Client: The target is a DUF192 domain-containing protein from Sphingobium. Its site comprises strands, nearby loops, a helix and the N-terminal segment.

Target sequence: MKRKSWLWTASLALLIAASGCRGDAPAAPAARDDGPDAAPTTREGEVQLRITTASGDIRRFQVELAVDDASQQRGLMERTHLDPDAGMLFPYPYPVAASFWMKNTPLPLDLIFIRPDGTIAAILPGEPNDLTPLSAGEAVSGVLEVNRGRAEALGVAPSDKVSWGNCDEAPPAANAWRADRFCPGEAE

Starting minibinder, 63 residues: NDDVEYFMREFLKQNMDDMEEEFDEFLRRHRDGDLDEDEFLRDFERFLRRNGFSLDDIIIFRG

Predicted structure:
């Protein structure tokens, strides 16, 4: 076995097998943009993302959703400015082992890797134009990119809790994934 | 292309032991192709799976 054993083991086996094995939540195209259960967005193609810190403070970002293949491959490439509470969210219908690079990305970033249970797995610095792979070492349900230094400035840290979209509405059916809504803990 | 090869080599260093010979063989098979980055990365994913990088899961390479 040539794989390093400490990577890829932690929370993966418990939650992913239960959720990911349902198998029909790939980028559910019919539910995008105009769903009658509309996710709360303040602008088209964006959602509000919330991080609850260990002290109970809630940090809010208004983020662009990267949901199709083209937007996911492009990311924030060639972007030179983000407002302080802006960012880009890469949501996944199944927990995935995500590896990111900063190719063609001059804007310094914080990359925030989000577990299926909604806790932050890792916050990694994205250096401009650096091709070195960035990953949490475990499967994630989303990756958030924001300006470098925002996590530290806001006291955001690993294990903090993330949600996005409208978490006041009833949870969707078990196999009805939506890119614009992530509300961990609902099924309890 | 050189960017993708660098990414792949660093990925192997982070996640797998002793893959240099296998990866050099992988590169030789693909050196003559002008594969686009997506095709090259998908071939790399298959290479990883054949060499024991087994997730129950999907591997995603994103920028």
């Amino acid at each position: 076995m040539k794989r390093k054993s400490w990577l890829w083991t932690a929370s993966l086996a418990l939650l992913i097998a239960a959720s990911g094995c349902r198998g029909d939540a790939p980028a559910a195209p019919a539910a995008r943009d105009d769903g009658p259960d509309a996710a709360p967005t303040t602008r088209e193609g964006e959602v509000q993302l919330r991080i609850t810190t260990a002290s109970g403070d809630i940090r809010r970002f208004q983020v662009e959703l990267a949901v199709d293949d083209a937007s996911q491959q492009r990311g924030l490439m060639e972007r030179t400015h983000l407002d302080p509470d802006a960012g880009m969210l890469f949501p996944y219908p199944y927990p995935v082992a995500a590896s990111f690079w900063m190719k063609n990305t001059p804007l310094p970033l914080d990359l925030i890797f989000i577990r299926p249970d909604g806790t932050i797995a890792a916050i990694l610095p994205g250096e401009p134009n650096d091709l070195t792979p960035l990953s949490a070492g475990e499967a994630v349900s989303g990756v958030l990119e924001v300006n470098r230094g925002r996590a530290e400035a806001l006291g955001v840290a690993p294990s903090d809790k993330v949600s996005w979209g409208n978490c006041d509405e009833a949870p969707p059916a078990a196999n009805a994934w939506r890119a614009d809504r992530f509300c961990p803990g609902e099924a309890e | 292309n050189d960017d993708v090869e660098y990414f792949m080599r660093e990925f192997l260093k982070q996640n797998m032991d002793d893959m240099e010979e296998e990866f050099d063989e992988f590169l030789r098979r693909h050196r003559d192709g002008d594969l686009d980055e997506d095709e090259f990365l998908r071939d790399f994913e298959r290479f990883l799976r054949r060499n024991g990088f087994s997730l129950d899961d999907i591997i995603i390479f994103r920028g």

How do they fit together?

Consultant: Every structure and binding outcome here is a computed prediction, not a measurement. The binder's C-terminal strand pairs with the backbone of target Ala97, Ser99 and Trp101. Its first helix lies across target Trp101, Leu131 and Pro133, and the following loop meets the target's N-terminus.

Client: What does Y6G+I58M+F61W do?

Consultant: It is predicted to bind far more weakly than the start, which remains the running best. Originally, binder Tyr6 rests on target Leu131, Ile58 on target Tyr94, and Phe61 on target Ser99. The variant cannot be placed reliably, and no single substitution can be blamed.

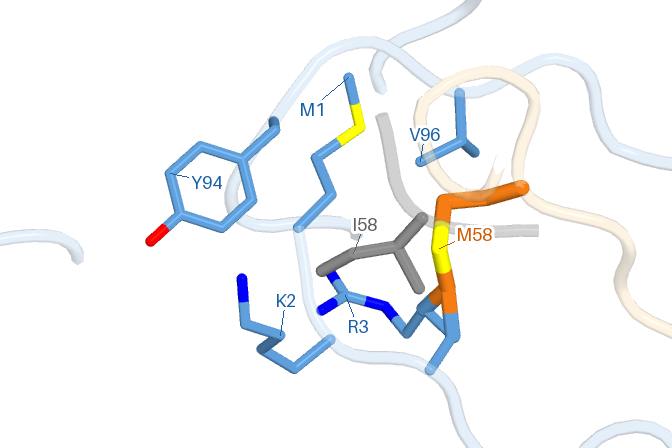
I58M near target Tyr94 and Val96, with the old side chain gray, the new one orange and target residues blue. These views use one predicted model apiece and draw its polar contacts as dashes; the text follows the consensus of the predictions, so the two can differ.

Client: And M16E+L55M+R62T?

Consultant: Predicted binding is weaker, so the start stays. Binder Met16 originally touches target Lys2 and Arg3, while Leu55 has no steady partner. In the binder's strand, Arg62 hydrogen-bonds to target Gln72 and lies against Phe100. Threonine may lack that reach, but the variant's placement is uncertain and the substitutions are not separated.

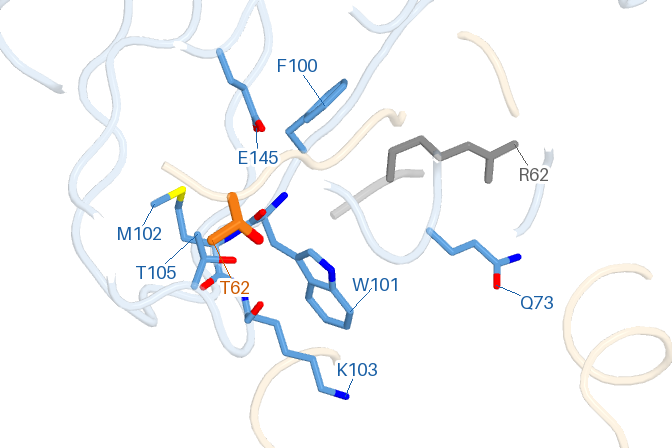
R62T, overlaid on the earlier pose, near target Gln73, Phe100 and Trp101.

Client: What about N1D?

Consultant: Predicted binding is about unchanged, and it is not kept. Either residue at the binder's tip only grazes target Lys103. Binder Val4 loses its contact with target Trp101, and binder Glu37 its salt bridge to Lys103, without evident cost.

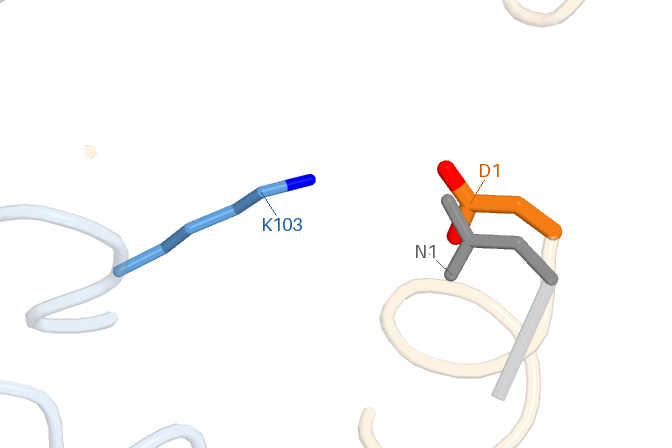
N1D beside target Lys103.

Client: How does V4A fare?

Consultant: It is predicted to bind more tightly and becomes the running best. Valine in the first helix presses on target Trp101, which alanine hardly reaches. Binder Glu37 and Leu41 now settle against that ring, so the smaller side chain may make room for the third helix.

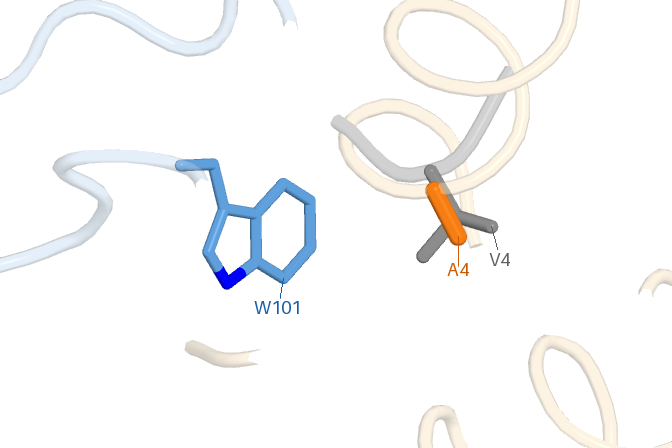
V4A beside target Trp101.

Client: What happens with E37N?

Consultant: The prediction is weaker binding, so glutamate stays. From the binder's third helix, it lies against target Trp101 and forms a salt bridge with Lys103. The shorter, neutral asparagine holds neither, and binder Leu41 also leaves Trp101. These losses may together explain the decline.

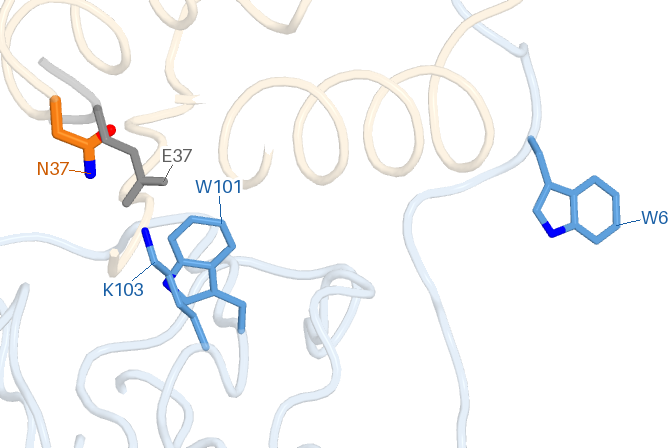
E37N with target Trp6, Trp101 and Lys103.

Client: And I58P+I60V+G63N?

Consultant: This variant is predicted to bind more tightly, and all three substitutions carry forward. Binder Pro58 and Val60 preserve the backbone pairing, with Val60 also touching target Ala98. Where the terminal glycine only skims the surface, Asn63 hydrogen-bonds to target Thr105 and the backbones of Gln72 and Lys103, and rests on Met77 and Trp101. Binder Asp57 gains contacts too, while Leu41 and Arg62 lose some. Anchoring the strand's end plausibly helps, but no substitution is tested alone.

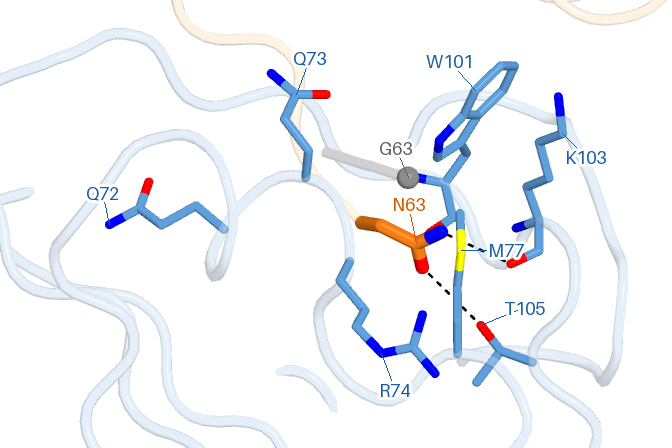
G63N among target Gln72, Met77, Trp101, Lys103 and Thr105.

Client: What does Y6H do?

Consultant: Predicted binding holds level, and tyrosine stays. Both rings lie on target Leu131, suggesting that either can supply this contact from the first helix.

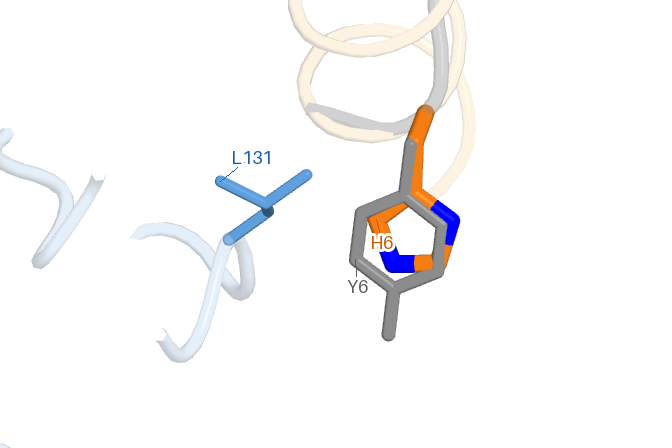
Y6H beside target Leu131, with the old binder overlaid on the new pose.

Client: How about D3L?

Consultant: It is predicted to bind more weakly and is dropped. Leucine keeps the first helix's contacts with target Trp101, Lys103 and Leu131, but cannot form aspartate's salt bridge to Lys103. The negative charge therefore seems useful here.

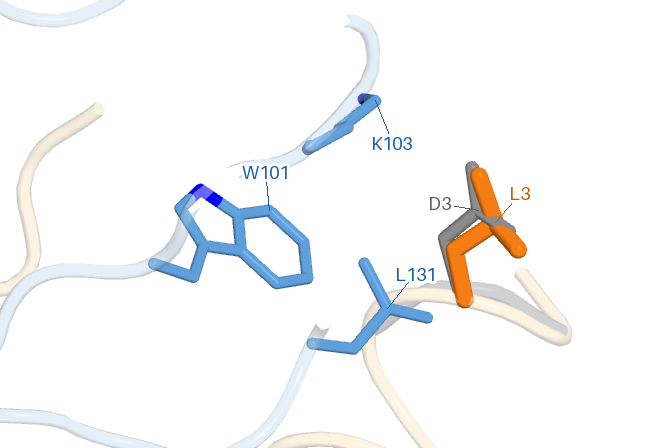
D3L with target Trp101, Lys103 and Leu131, the old binder overlaid on the new pose.

Client: And E37R?

Consultant: Weaker binding is predicted, so the running best stands. Arginine trades glutamate's contacts with target Trp101 and Lys103 for a hydrogen bond to Gln73. The binder shifts, and its Asp38 leaves target Gln73. A positive charge near the target's lysine may be unfavorable.

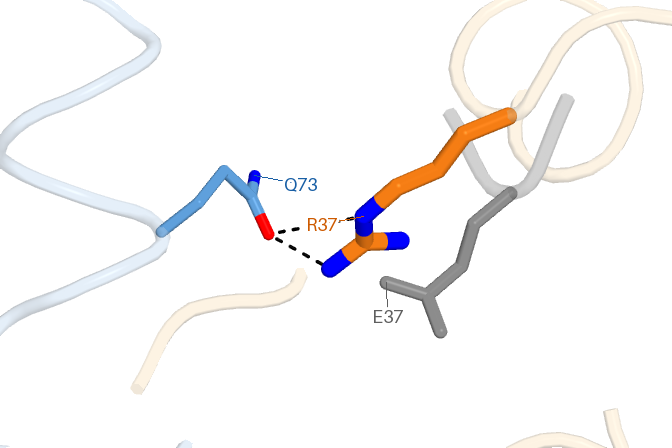
E37R beside target Gln73, with the old binder overlaid on the new pose.

Client: What comes of Q14W?

Consultant: It is predicted to bind more weakly and is set aside. Glutamine in the binder's first helix hydrogen-bonds to the backbone of target Pro133, whereas tryptophan merely brushes target Lys4 and Ser5. Losing that bond probably outweighs a new one from binder Asn63 to target Gln73.

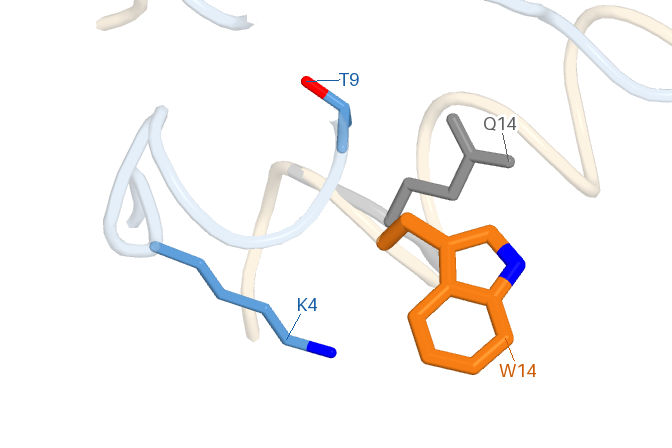
Q14W near target Lys4 and Thr9, with the old binder overlaid on the new pose.

Client: What about F7T+D38H+P58L?

Consultant: Predicted binding is far weaker, and none is kept. In the running best, binder Phe7 sits against target Ser99, Trp101 and Pro133, Asp38 against target Gln73, and Pro58 against target Tyr94. No dependable arrangement emerges for the variant. Removing the aromatic ring is a plausible cause, though this combination cannot establish it.

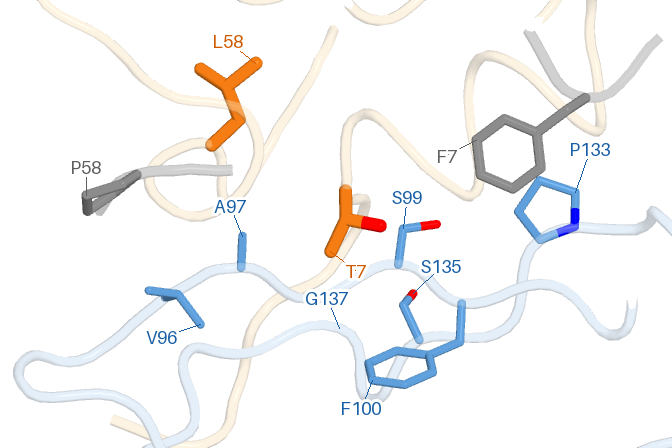
F7T and P58L, overlaid on the earlier pose, near target Val96, Ala97, Ser99 and Pro133.

Client: How does E37L fare?

Consultant: It is predicted to bind about as tightly, and glutamate is retained. Leucine only grazes target Gln73 and Trp101 and has no salt bridge to Lys103, so losing that bridge cannot alone explain the asparagine and arginine results. A new contact between binder Leu55 and target Trp8 appears with arginine too, leaving the tolerance for leucine unexplained.

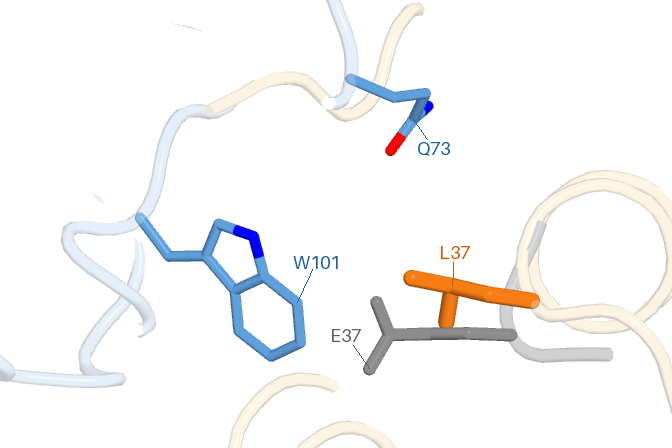
E37L near target Gln73 and Trp101, with the old binder overlaid on the new pose.

Client: And F7V?

Consultant: It is predicted to bind far more weakly, so phenylalanine stays. The variant has no trustworthy placement. Valine is hydrophobic, but probably too short to span target Ser99, Trp101 and Pro133, and it suits helices less well. Threonine shares that small, branched shape, which fits the earlier combination's result.

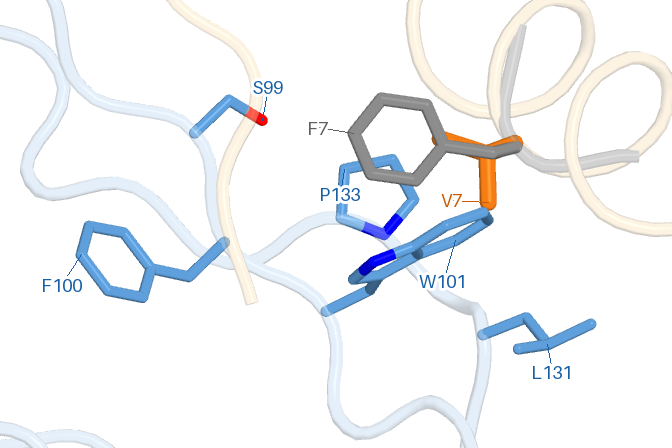
F7V, overlaid on the earlier pose, near target Ser99, Trp101 and Pro133.

Client: What does D24R do?

Consultant: Predicted binding scarcely moves, and it is not adopted. Neither residue at this second-helix position steadily contacts the target, which may be why reversing the charge is tolerated. Binder Asp38 gains a hydrogen bond to target Gln73 without clear benefit.

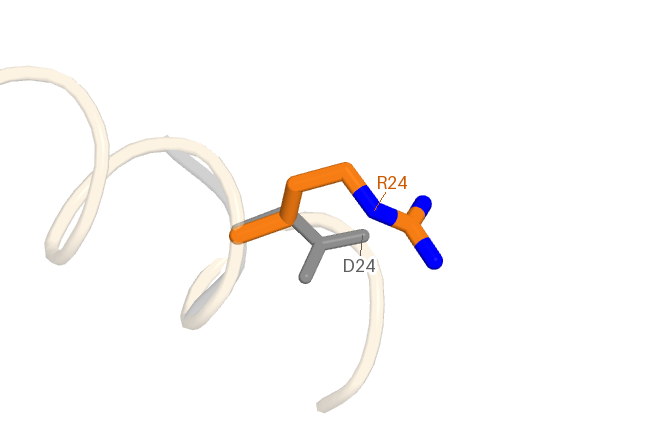
D24R, with the old binder overlaid on the new pose and no target residue close enough to draw.

Client: What happens with D57I?

Consultant: Tighter binding is predicted, making this the running best. In the loop before the binder's strand, aspartate touches target Pro95, Val96 and Ala139, while isoleucine touches Val96, Ala97 and Ala139. This nonpolar patch likely prefers a hydrocarbon to a charge. Binder Asn15, Phe53 and Leu55 also gain contacts with target Lys4, Arg3 and Trp8, respectively.

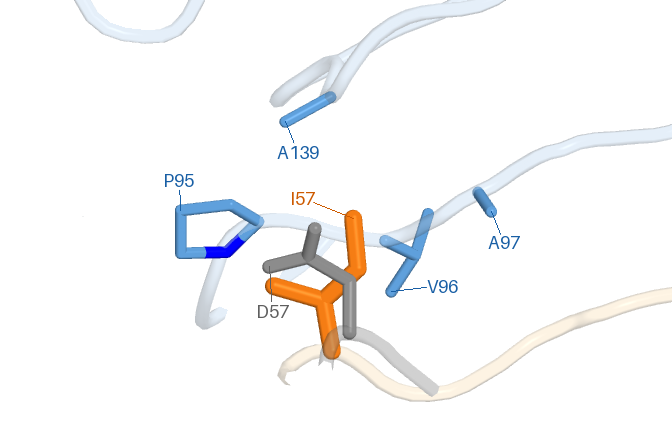
D57I with target Pro95, Val96, Ala97 and Ala139, the old binder overlaid on the new pose.

Client: How about D17P?

Consultant: It is predicted to bind more weakly and is discarded. Binder Asp17, in a loop, makes a backbone hydrogen bond with target Lys2 and leans on Lys4. Proline loses the bond and hardly reaches Lys4. Binder Lys13 and Asn15 also lose their bonds to target Lys4, and Gln14 its packing on target Pro133. Proline's rigid ring and missing amide hydrogen probably disrupt this stretch.

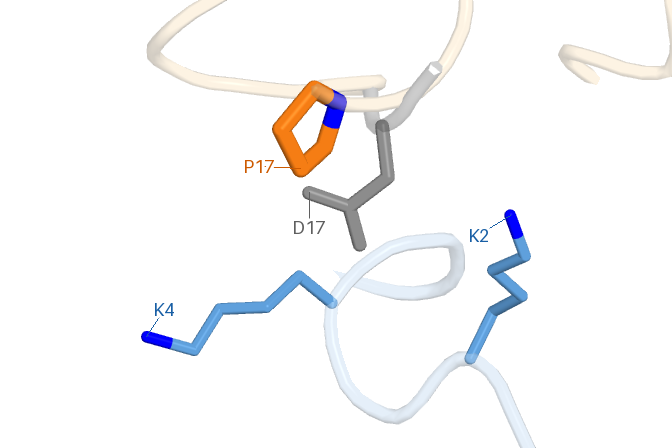
D17P near target Lys2 and Lys4.

Client: And E22P+S54A+L55K?

Consultant: Predicted binding is much the same, so the running best stands. Binder position 22 has no steady partner either way, and position 54 swaps a glancing contact with target Arg3 for one with Trp8. Binder Lys55 gives up leucine's contact with target Trp8, while Pro58 gains one with target Val96. These positions seem tolerant, although opposing effects could cancel.

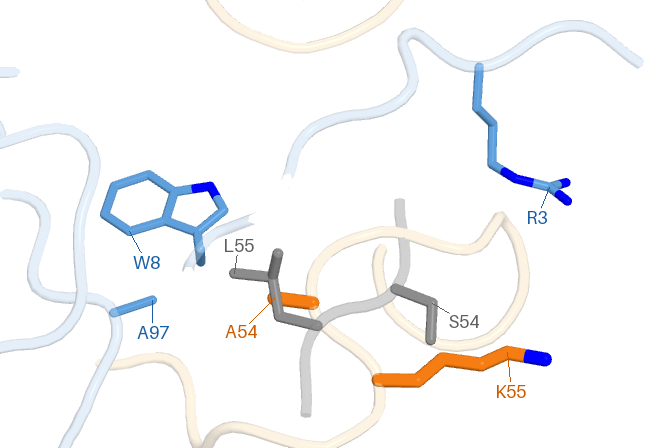
L55K and S54A near target Arg3, Trp8 and Ala97.

Client: Which design is best overall?

Consultant: The one carrying V4A+D57I+I58P+I60V+G63N. It is predicted to bind far more tightly than the start, with a confidently modelled interface.

Its sequence: NDDAEYFMREFLKQNMDDMEEEFDEFLRRHRDGDLDEDEFLRDFERFLRRNGFSLDIPIVFRN

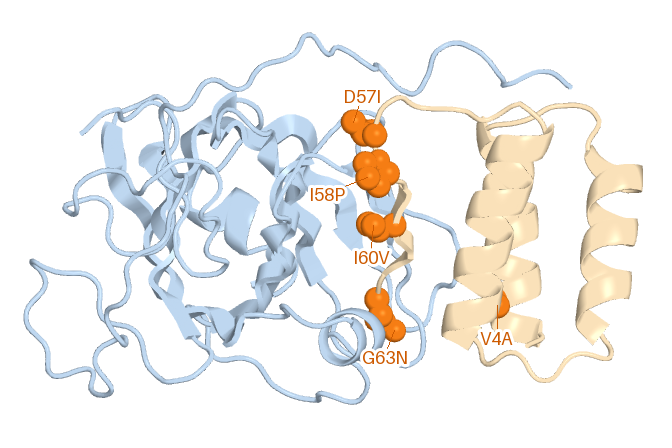
The whole final complex, with the target pale blue, the binder pale orange and side chains that differ from the start as orange spheres.

Client: What does this target want from a binder?

Consultant: The predictions favor a strand paired with target Ala97, Ser99 and Trp101, preceded by a hydrophobic residue at binder position 57. Binder Pro58, Val60 and a hydrogen-bonding Asn63 are favored as a group, alongside Arg62, which reaches target Asp69 and Gln72.

On the binder's first helix, they favor a large aromatic at 7, a small residue at 4, an acid at 3 for target Lys103, and glutamine at 14 for the backbone of target Pro133. Tyrosine or histidine serves at binder position 6, and glutamate or leucine at 37. They argue against small branched residues at 7, leucine at 3, tryptophan at 14, asparagine or arginine at 37, and proline at 17, where the binder's backbone holds the target's N-terminal segment.